The target is a SET domain-containing protein from Betaproteobacteria.

Target sequence: MTRDSGCQQGALAAALLEGLRKELYCELRPSTRHGIGVFAIRSIPKGIDPLVSRLKFRELRLSHSAVKTLPKAVQKALKMFCYFDEAGFLVPSTGLNVVDMAVYLNHDKEPNLRMQSDGSFLSLLSIRKGEELTMDYDHSFGAVHSF

Starting minibinder sequence: MKVLFEKSYSYGDFELYAAFTSDGYIYVRLKRGDKTKKLKAPYSAEMFLEISLMIRLARQNKNPKKLMAQVMRLVFRSRR

This is the structural model for those sequences.
Amino acid sequence: MTRDSGCQQGALAAALLEGLRKELYCELRPSTRHGIGVFAIRSIPKGIDPLVSRLKFRELRLSHSAVKTLPKAVQKALKMFCYFDEAGFLVPSTGLNVVDMAVYLNHDKEPNLRMQSDGSFLSLLSIRKGEELTMDYDHSFGAVHSF
Amino acid sequence: MKVLFEKSYSYGDFELYAAFTSDGYIYVRLKRGDKTKKLKAPYSAEMFLEISLMIRLARQNKNPKKLMAQVMRLVFRSRR
């Protein structure tokens, strides 16, 4: 019983560690281009996706009566950002305190990332630790002109 | 099918219209001057939140190009 729990916890931790090793390349910082930008925390090889997002899989329905128990400011935020209908609100299981770093990618005409046709990214060249990651907002999927 | 939510954005010659429908799809129309792109994808609560956020940010920072790029990213990610 305890051994099975320990084995399961050990396997989950090993998988998480491997995921972090393979996936975490970036952090948010103030940017001289615009507001907040995405920056390399370590060298990023050419030809990889440095912004791999873990799948977020569950959305949960909260009844209107459950939502009414929340502070008024929270209810306002849910109405602003979440789908709702007569049965209640549909909310990501992560809550609202999670944001995809890719949202903060700034523009450059000579970018170091390209957005791919599946919504992932591709590093166009090696990116040094501390460099800002950028994309060309006008070029998607090899489209030469704006959408 | 019914349109359950509509979201829109307009700045300069850029327009975005998004309809979230009872069939579980988002229908997006992106316009820049004379050019129009129409997109369709399934949506989730996460995507609904992300699009709502991107539109709010675009209204504040008046950056329609970023909005269009991010909405296209979210649609294509959803089709994956």

Everything said here about binding, structures and outcomes alike, comes from computational prediction rather than measurement.

Round 1. Does the binder lose affinity with L30Q, Y43P, E50R and K65R?

Result: Yes, predicted affinity falls far below that of the starting design. Originally, binder Leu30 and Tyr43 rest against target Phe147 and Tyr83, and binder Lys65 pairs with target Asp138. E50R might relieve repulsion near target Asp100, but the variant cannot be placed reliably, so its contacts offer no explanation.

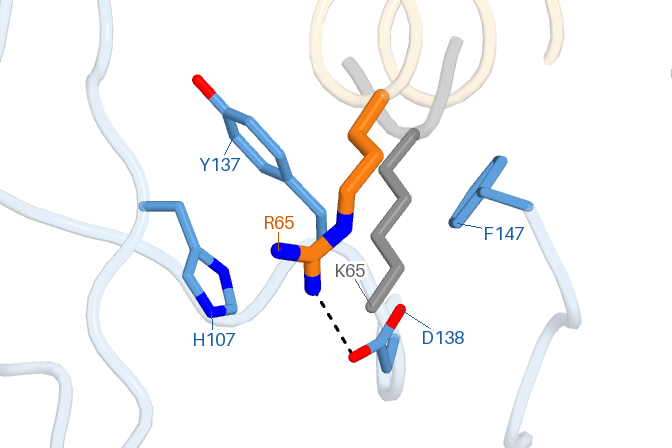
K65R near target Tyr137 and Asp138, with the old side chain gray, the new one orange and target residues blue. The close-ups each come from a single predicted structure, whose polar contacts are dashed; the text follows the consensus of the predictions, so the two can differ.

Round 2. Are L4E, F5I and R73H together positive, negative or null for affinity?

Result: Strongly negative, the prediction says, with no dependable binding arrangement. In the starting design, binder Leu4 and Phe5 cover target Tyr83, while binder Arg73 forms a salt bridge to target Asp100. A shorter, mostly neutral histidine would struggle to keep that bridge, though any of these mutations could be responsible.

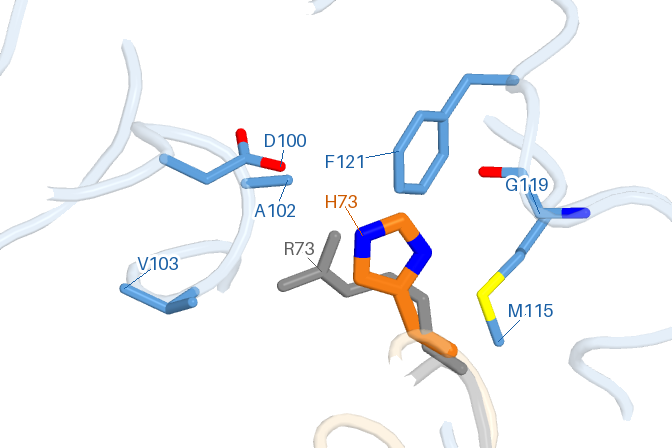
R73H near target Asp100, Met115 and Phe121.

Round 3. Do L4R, Y43L and N63H leave binding unchanged?

Result: No, predicted binding goes up, and this becomes the best design so far. Where binder Leu4 only leaned on target Tyr83, Arg4 hydrogen-bonds to it and reaches the target's Asp85 and Glu86, forming a salt bridge with the latter. A positive charge plausibly suits this acidic loop. Binder Leu43 keeps its contact with target Tyr83, and binder His63 meets target Tyr137 more fully than asparagine did, so the credit may be shared.

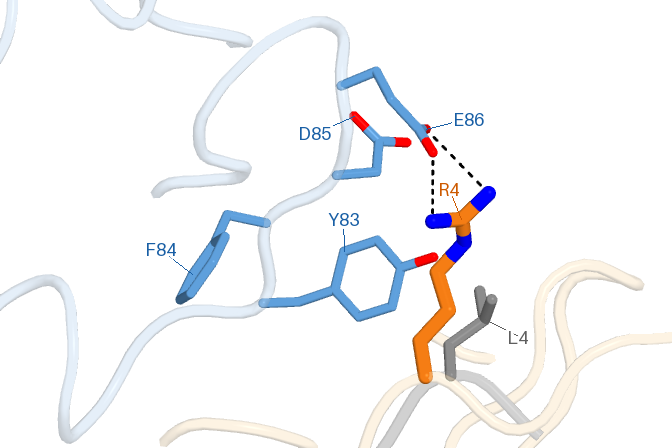
L4R beside target Tyr83, Asp85 and Glu86.

Round 4. What would you expect from K66Q, F76Y and R77H?

Result: Expect weaker binding, so the round 3 design stays. Binder Gln66 adds hydrogen bonds to target Leu105 and Tyr137, and binder Tyr76 exchanges target Asp118 for His145. But binder His77 lacks the salt bridge that arginine made to target Asp100, a loss that may outweigh the new bonds.

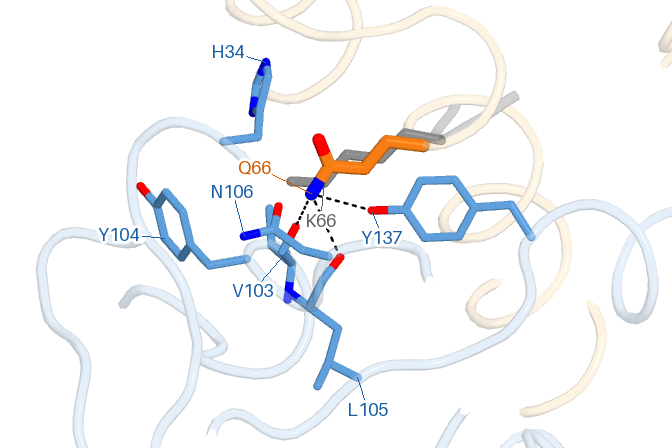
K66Q among target Val103, Leu105 and Tyr137.

Round 5. Does the variant with K37M, A69I and F76W lose affinity?

Result: Yes, modelled affinity drops. Binder Met37 only grazes target Phe141, which lysine lay against, and binder Trp76 lets go of target Asp118. Binder Ile69 touches more of the target than alanine did, yet nearby Lys66 loses its hydrogen bond to the backbone of target Val103. The added bulk may shift the binder's second helix.

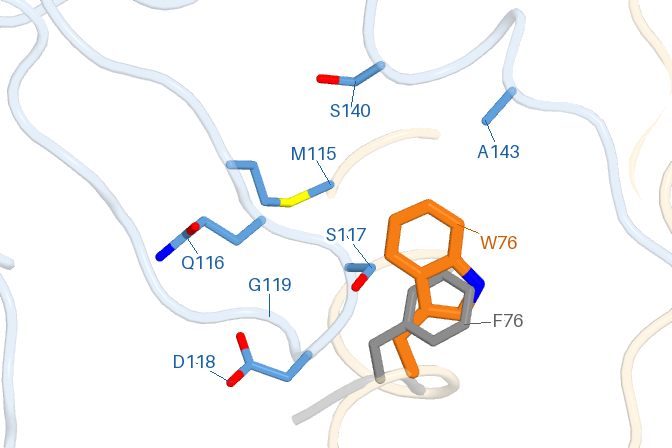
F76W near target Ser117 and Asp118.

Round 6. How would you rate R4K, K38Y, K66V and R79V: positive, negative or null?

Result: Negative, by a wide predicted margin. Binder Lys4 keeps the salt bridge to target Glu86 but drops arginine's hydrogen bond to target Tyr83. Binder Val66 has no side-chain donor for the backbone of target Val103. Binder positions 38 and 79 make no lasting contact before or after, so lost hydrogen bonds are a plausible cause.

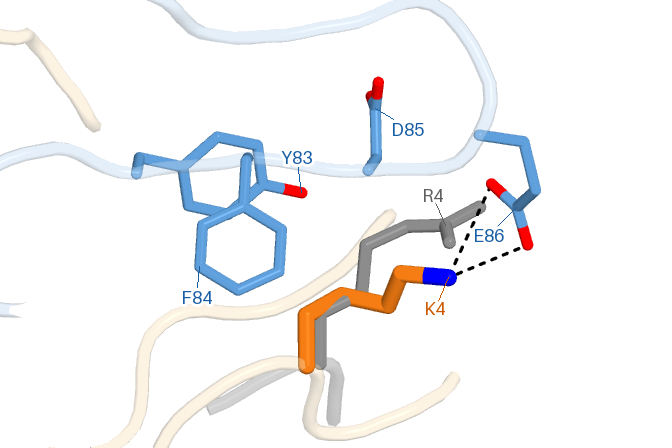
R4K beside target Tyr83 and Glu86.

Round 7. Is binding unchanged by F48Q, K65R and F76L?

Result: No, computed binding goes down sharply. Binder Phe48 lies across target Phe81, Cys82 and Tyr83, whereas Gln48 holds only the last, albeit with a hydrogen bond to its backbone. Binder Arg65 and Leu76 both gain contacts, which casts suspicion on the missing ring at position 48.

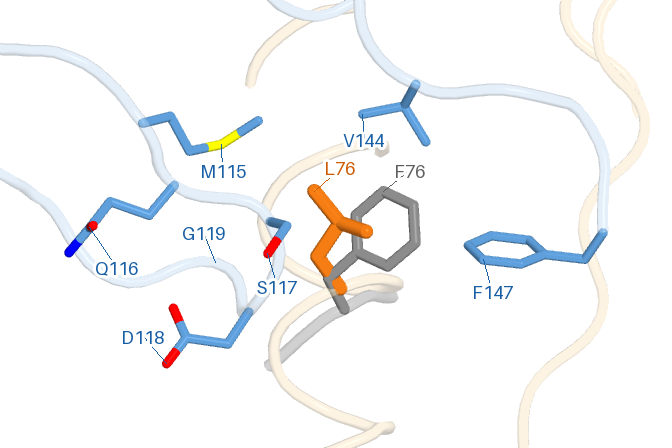
F76L among target Met115, Ser117, Asp118 and Val144.

Round 8. What should happen with R32H, A45M, E46I and R77W?

Result: Expect much weaker binding, with no trustworthy model of the complex. The mutations remove the salt bridges from binder Arg32 and Arg77 to target Asp138 and Asp100. Binder Ala45 also nestles against target Glu59, Leu90, Val91 and Pro92, where methionine may not fit.

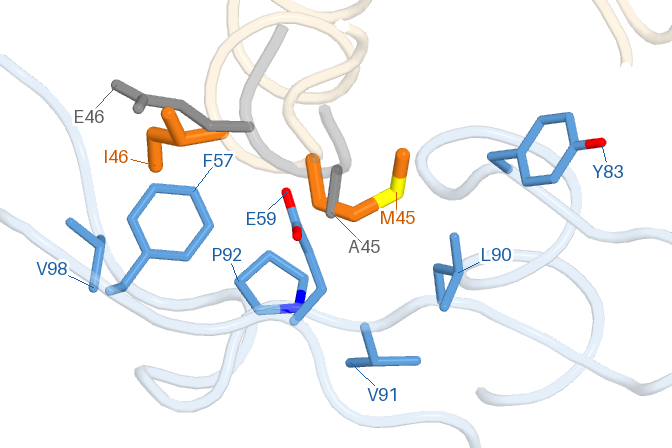
A45M and E46I near target Phe57, Glu59 and Pro92.

Round 9. Do L30Q, L49R and S52I cost the binder affinity?

Result: Yes, the predicted loss is large, and the variant's position is uncertain. Beforehand, binder Leu49 and Ser52 sit on target Phe81, and binder Leu30 on target Phe141. Putting charged or polar groups in place of leucines on these greasy surfaces is a possible cause.

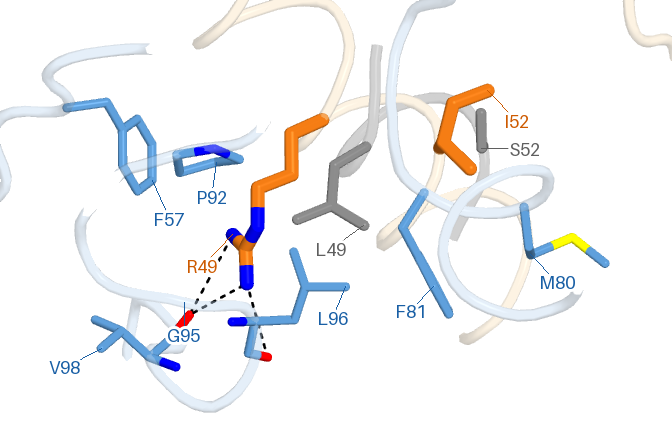
L49R and S52I near target Phe81 and Leu96.

Round 10. Positive, negative or null: where do E46Q, F48L and R73N fall?

Result: Negative, with a steep computed decline and no convincing docked structure. Binder position 48 gives up the ring that lay on target Phe81 and Tyr83, and binder Asn73 has neither arginine's charge nor its reach toward target Asp100. Those effects cannot be separated from the change at binder position 46, beside target Phe57.

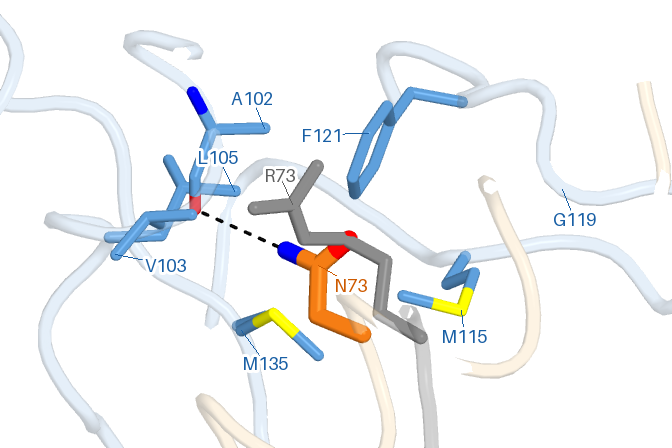
R73N near target Ala102, Met115 and Phe121.

Round 11. Do K65R, F76L and R79Q leave binding where it is?

Result: Yes, predicted binding is about the same, and the round 3 design stays. Binder Arg65 preserves the salt bridge to target Asp138, binder Leu76 covers target Ser117 and Asp118 as phenylalanine did, and binder position 79 remains unengaged. Since K65R and F76L are tolerated here, F48Q looks like the main problem in round 7.

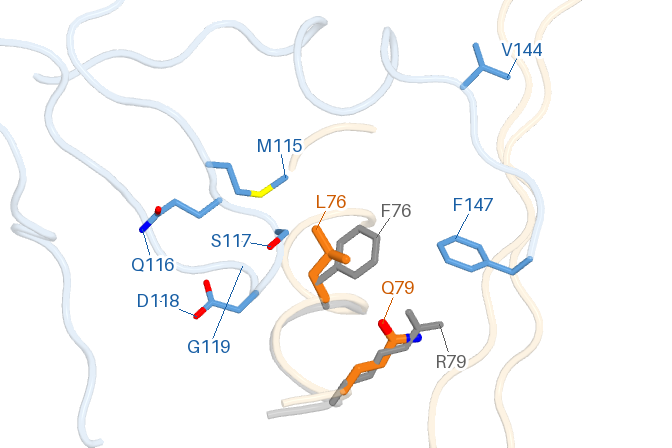
F76L and R79Q with target Ser117, Asp118 and Phe147.

Round 12. What would you expect after applying F5Q, K38R, Q70N and L74F?

Result: Expect stronger binding; all four mutations carry forward. Binder Gln5 retains phenylalanine's contacts with target Tyr83 and Phe84 and adds a hydrogen bond to the latter's backbone. Binder Asn70 bonds to the backbone of target Val103, where glutamine used Ala102, and binder Phe74 reaches that same valine, which leucine did not. Binder Arg38 finds no steady partner. The new bonding and hydrophobic cover may both help.

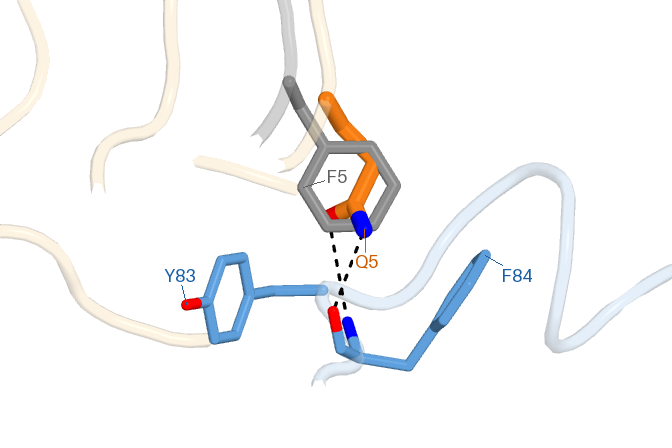
F5Q beside target Tyr83 and Phe84.

Round 13. Does adding E46L, F48H and L53R lower affinity?

Result: No, the binder gains predicted affinity, making this the best design so far. Binder Leu46 offers target Leu55 and Phe57 a greasier neighbor than glutamate. Binder His48 keeps a flat ring against target Cys82 and Tyr83 while hydrogen-bonding to the backbone of target Phe81. Binder Leu53 hardly reached the target, but the longer Arg53 bonds to the backbone of target Leu96 and Val98. Any of these could contribute.

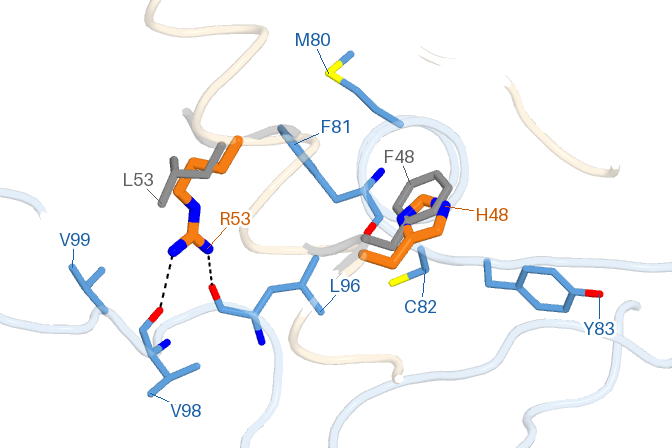
F48H and L53R among target Phe81, Tyr83, Leu96 and Val98.

Round 14. Would you call S22D, K62G, M72I and F76L positive, negative or null?

Result: Positive in the prediction, and all four are kept. Binder Ile72 trades methionine's contact with target Ser140 for the hydrophobic Met115 and Val144, while staying on target Phe141. Binder Lys37 gains hydrogen bonds to the backbone of target Gly142 and Val144. Contacts at binder positions 22, 62 and 76 change little, so a closer fit to the target's C-terminal stretch is a reasonable guess.

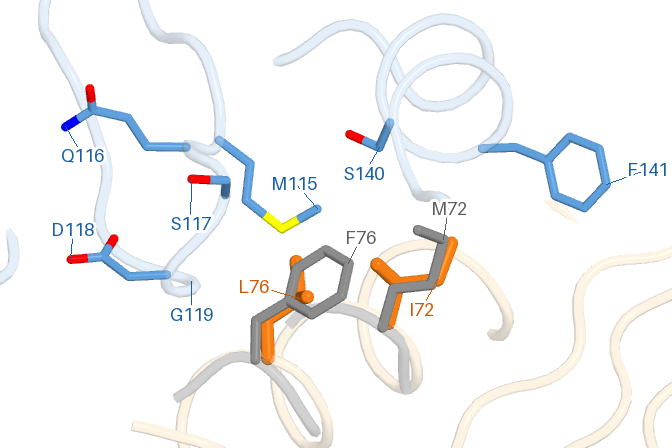
F76L and M72I near target Met115, Ser117 and Phe141.

Round 15. Does binding stay the same with L30F, K40L and E50V?

Result: No, modelled binding falls a long way, and no reliable complex emerges. Before the change, binder Leu30 brushes target Phe141, binder Lys40 lies on target Phe147, and binder Glu50 sits near the like-charged target Asp100. Removing that repulsion sounds helpful, and the old contacts do not reveal what drives the decline.

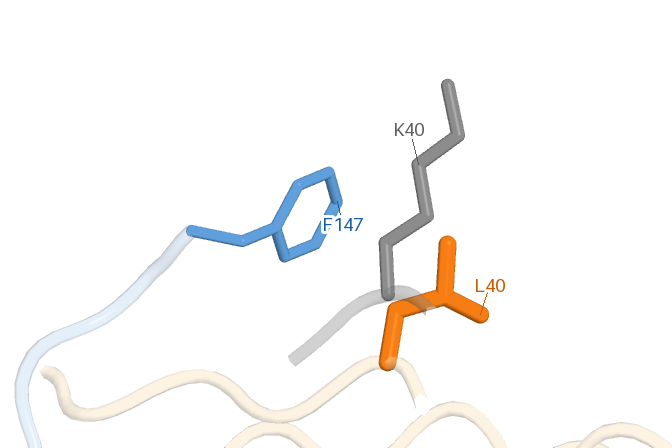
K40L beside target Phe147, with the variant overlaid on the earlier design's pose.

Round 16. What would D22L, A69I and R80K do to binding?

Result: Expect it to weaken greatly. Binder Leu22 stays marginal, and binder Lys80 forms a salt bridge with target Asp118, whose backbone arginine had bonded. Binder Ile69 extends beyond target Tyr137 to Met115, Met135 and Ser140, while binder Lys37 loses its bonds to target Gly142 and Val144. As in round 5, extra bulk may displace neighbors.

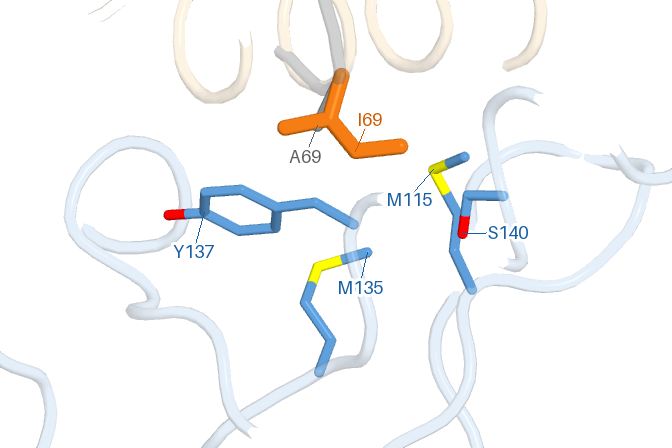
A69I among target Met115, Met135, Tyr137 and Ser140.

Round 17. Is affinity lost with Y27G, R38K, L39Y and A69L?

Result: Yes, a great deal, by prediction. In the best design so far, binder Arg38 uses its backbone to hold target Ser146 and Phe147, and binder Leu39 touches target Val144. Their replacements lose these contacts, although binder Leu69 reaches further than alanine. Crowding there, or a binder sheet loosened by Gly27, might release the target's tail.

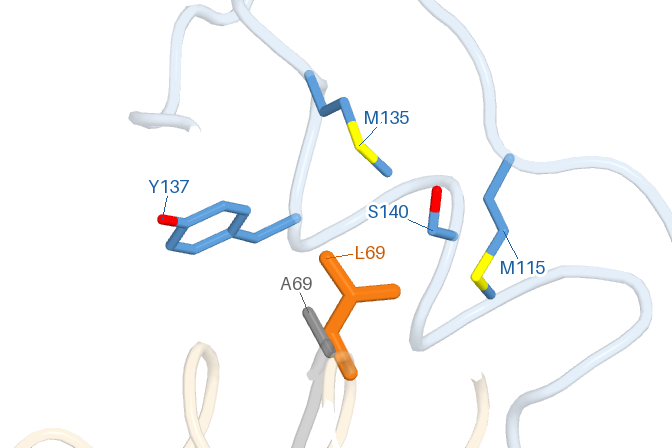
A69L among target Met115, Met135 and Tyr137.

Round 18. Do L30Y, K35E and L43T rate as positive, negative or null?

Result: Null, most likely, with little computed difference, and they are not kept. Binder Tyr30 meets target Phe141 more fully than leucine did, and binder Glu35 stays on that ring despite its reversed charge. Binder Thr43 gives up target Tyr83, so gains and losses may cancel.

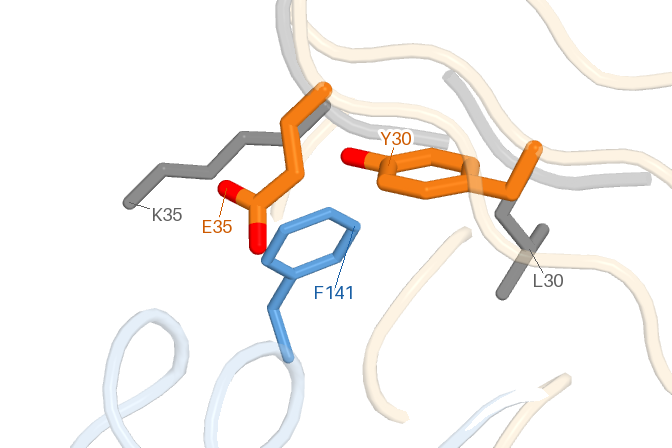
K35E and L30Y beside target Phe141.

Round 19. Do R38K, L46Q and R79Q leave binding unchanged?

Result: Yes, predicted binding holds roughly steady, and the mutations are not adopted. Binder Lys38 keeps the bonds to target Ser146 and Phe147, understandably, since they come from its backbone. Binder Gln46 still meets target Phe57, and losing binder Arg79's contact with target Phe147 seems to cost little.

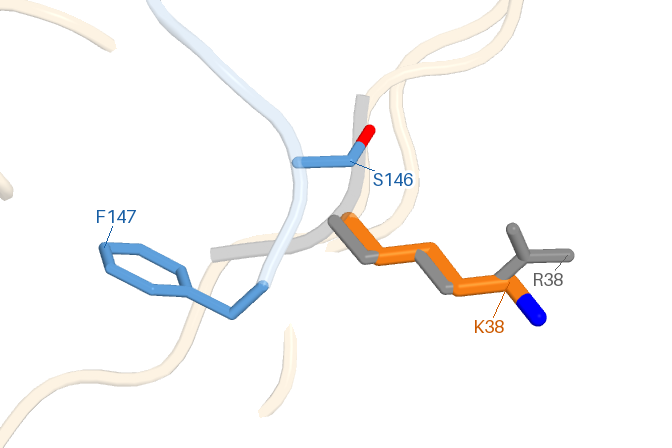
R38K beside target Ser146 and Phe147.

The overall best is the round 14 design, which combines the mutations of rounds 3, 12, 13 and 14. Its interface is confidently modelled, and it is predicted to bind far better than the start.

Final sequence: MKVRQEKSYSYGDFELYAAFTDDGYIYVRLKRGDKTKRLKAPLSALMHLEISRMIRLARQNGHPKKLMANVIRFVLRSRR

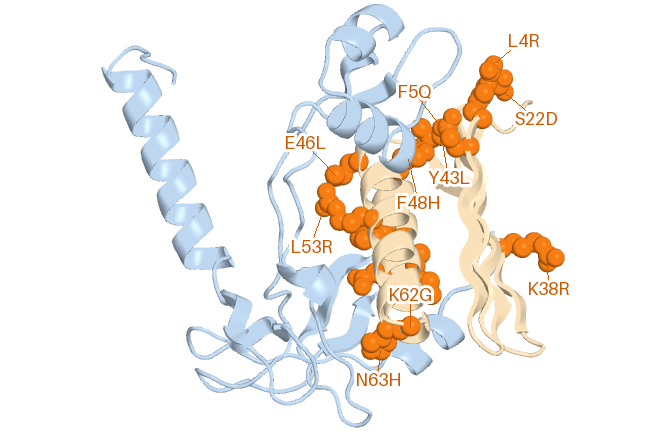
The final complex, with the target pale blue, the binder pale orange and side chains that differ from the start as orange spheres.

So what does this target want? Mutations came in groups, so preferences at single positions are inferences. Around the target's stretch from Phe81 to Glu86, the predictions favor side chains that both pack and hydrogen-bond: binder Arg4 for the acidic end and Gln5 for exposed backbone. In the binder's first helix, they favor a small residue at 45, a flat ring at 48, leucine at 49 and a long hydrogen-bond donor at 53.

Elsewhere, they favor positive charges facing the target's acids: binder Arg73 and Arg77 at target Asp100, and binder Arg32 plus lysine or arginine at 65 at target Asp138. Binder Asn70 and Phe74 hold target Val103, binder His63 and Lys66 flank target Tyr137, and binder Ile72 supplies hydrophobic packing. Binder residues 37 to 40 secure the target's tail, partly through backbone bonds.

The predictions argue against enlarging binder Ala69, removing the ring at 48, or replacing the salt-bridging arginines. Added contacts seem to pay only when the surrounding interface stays in place.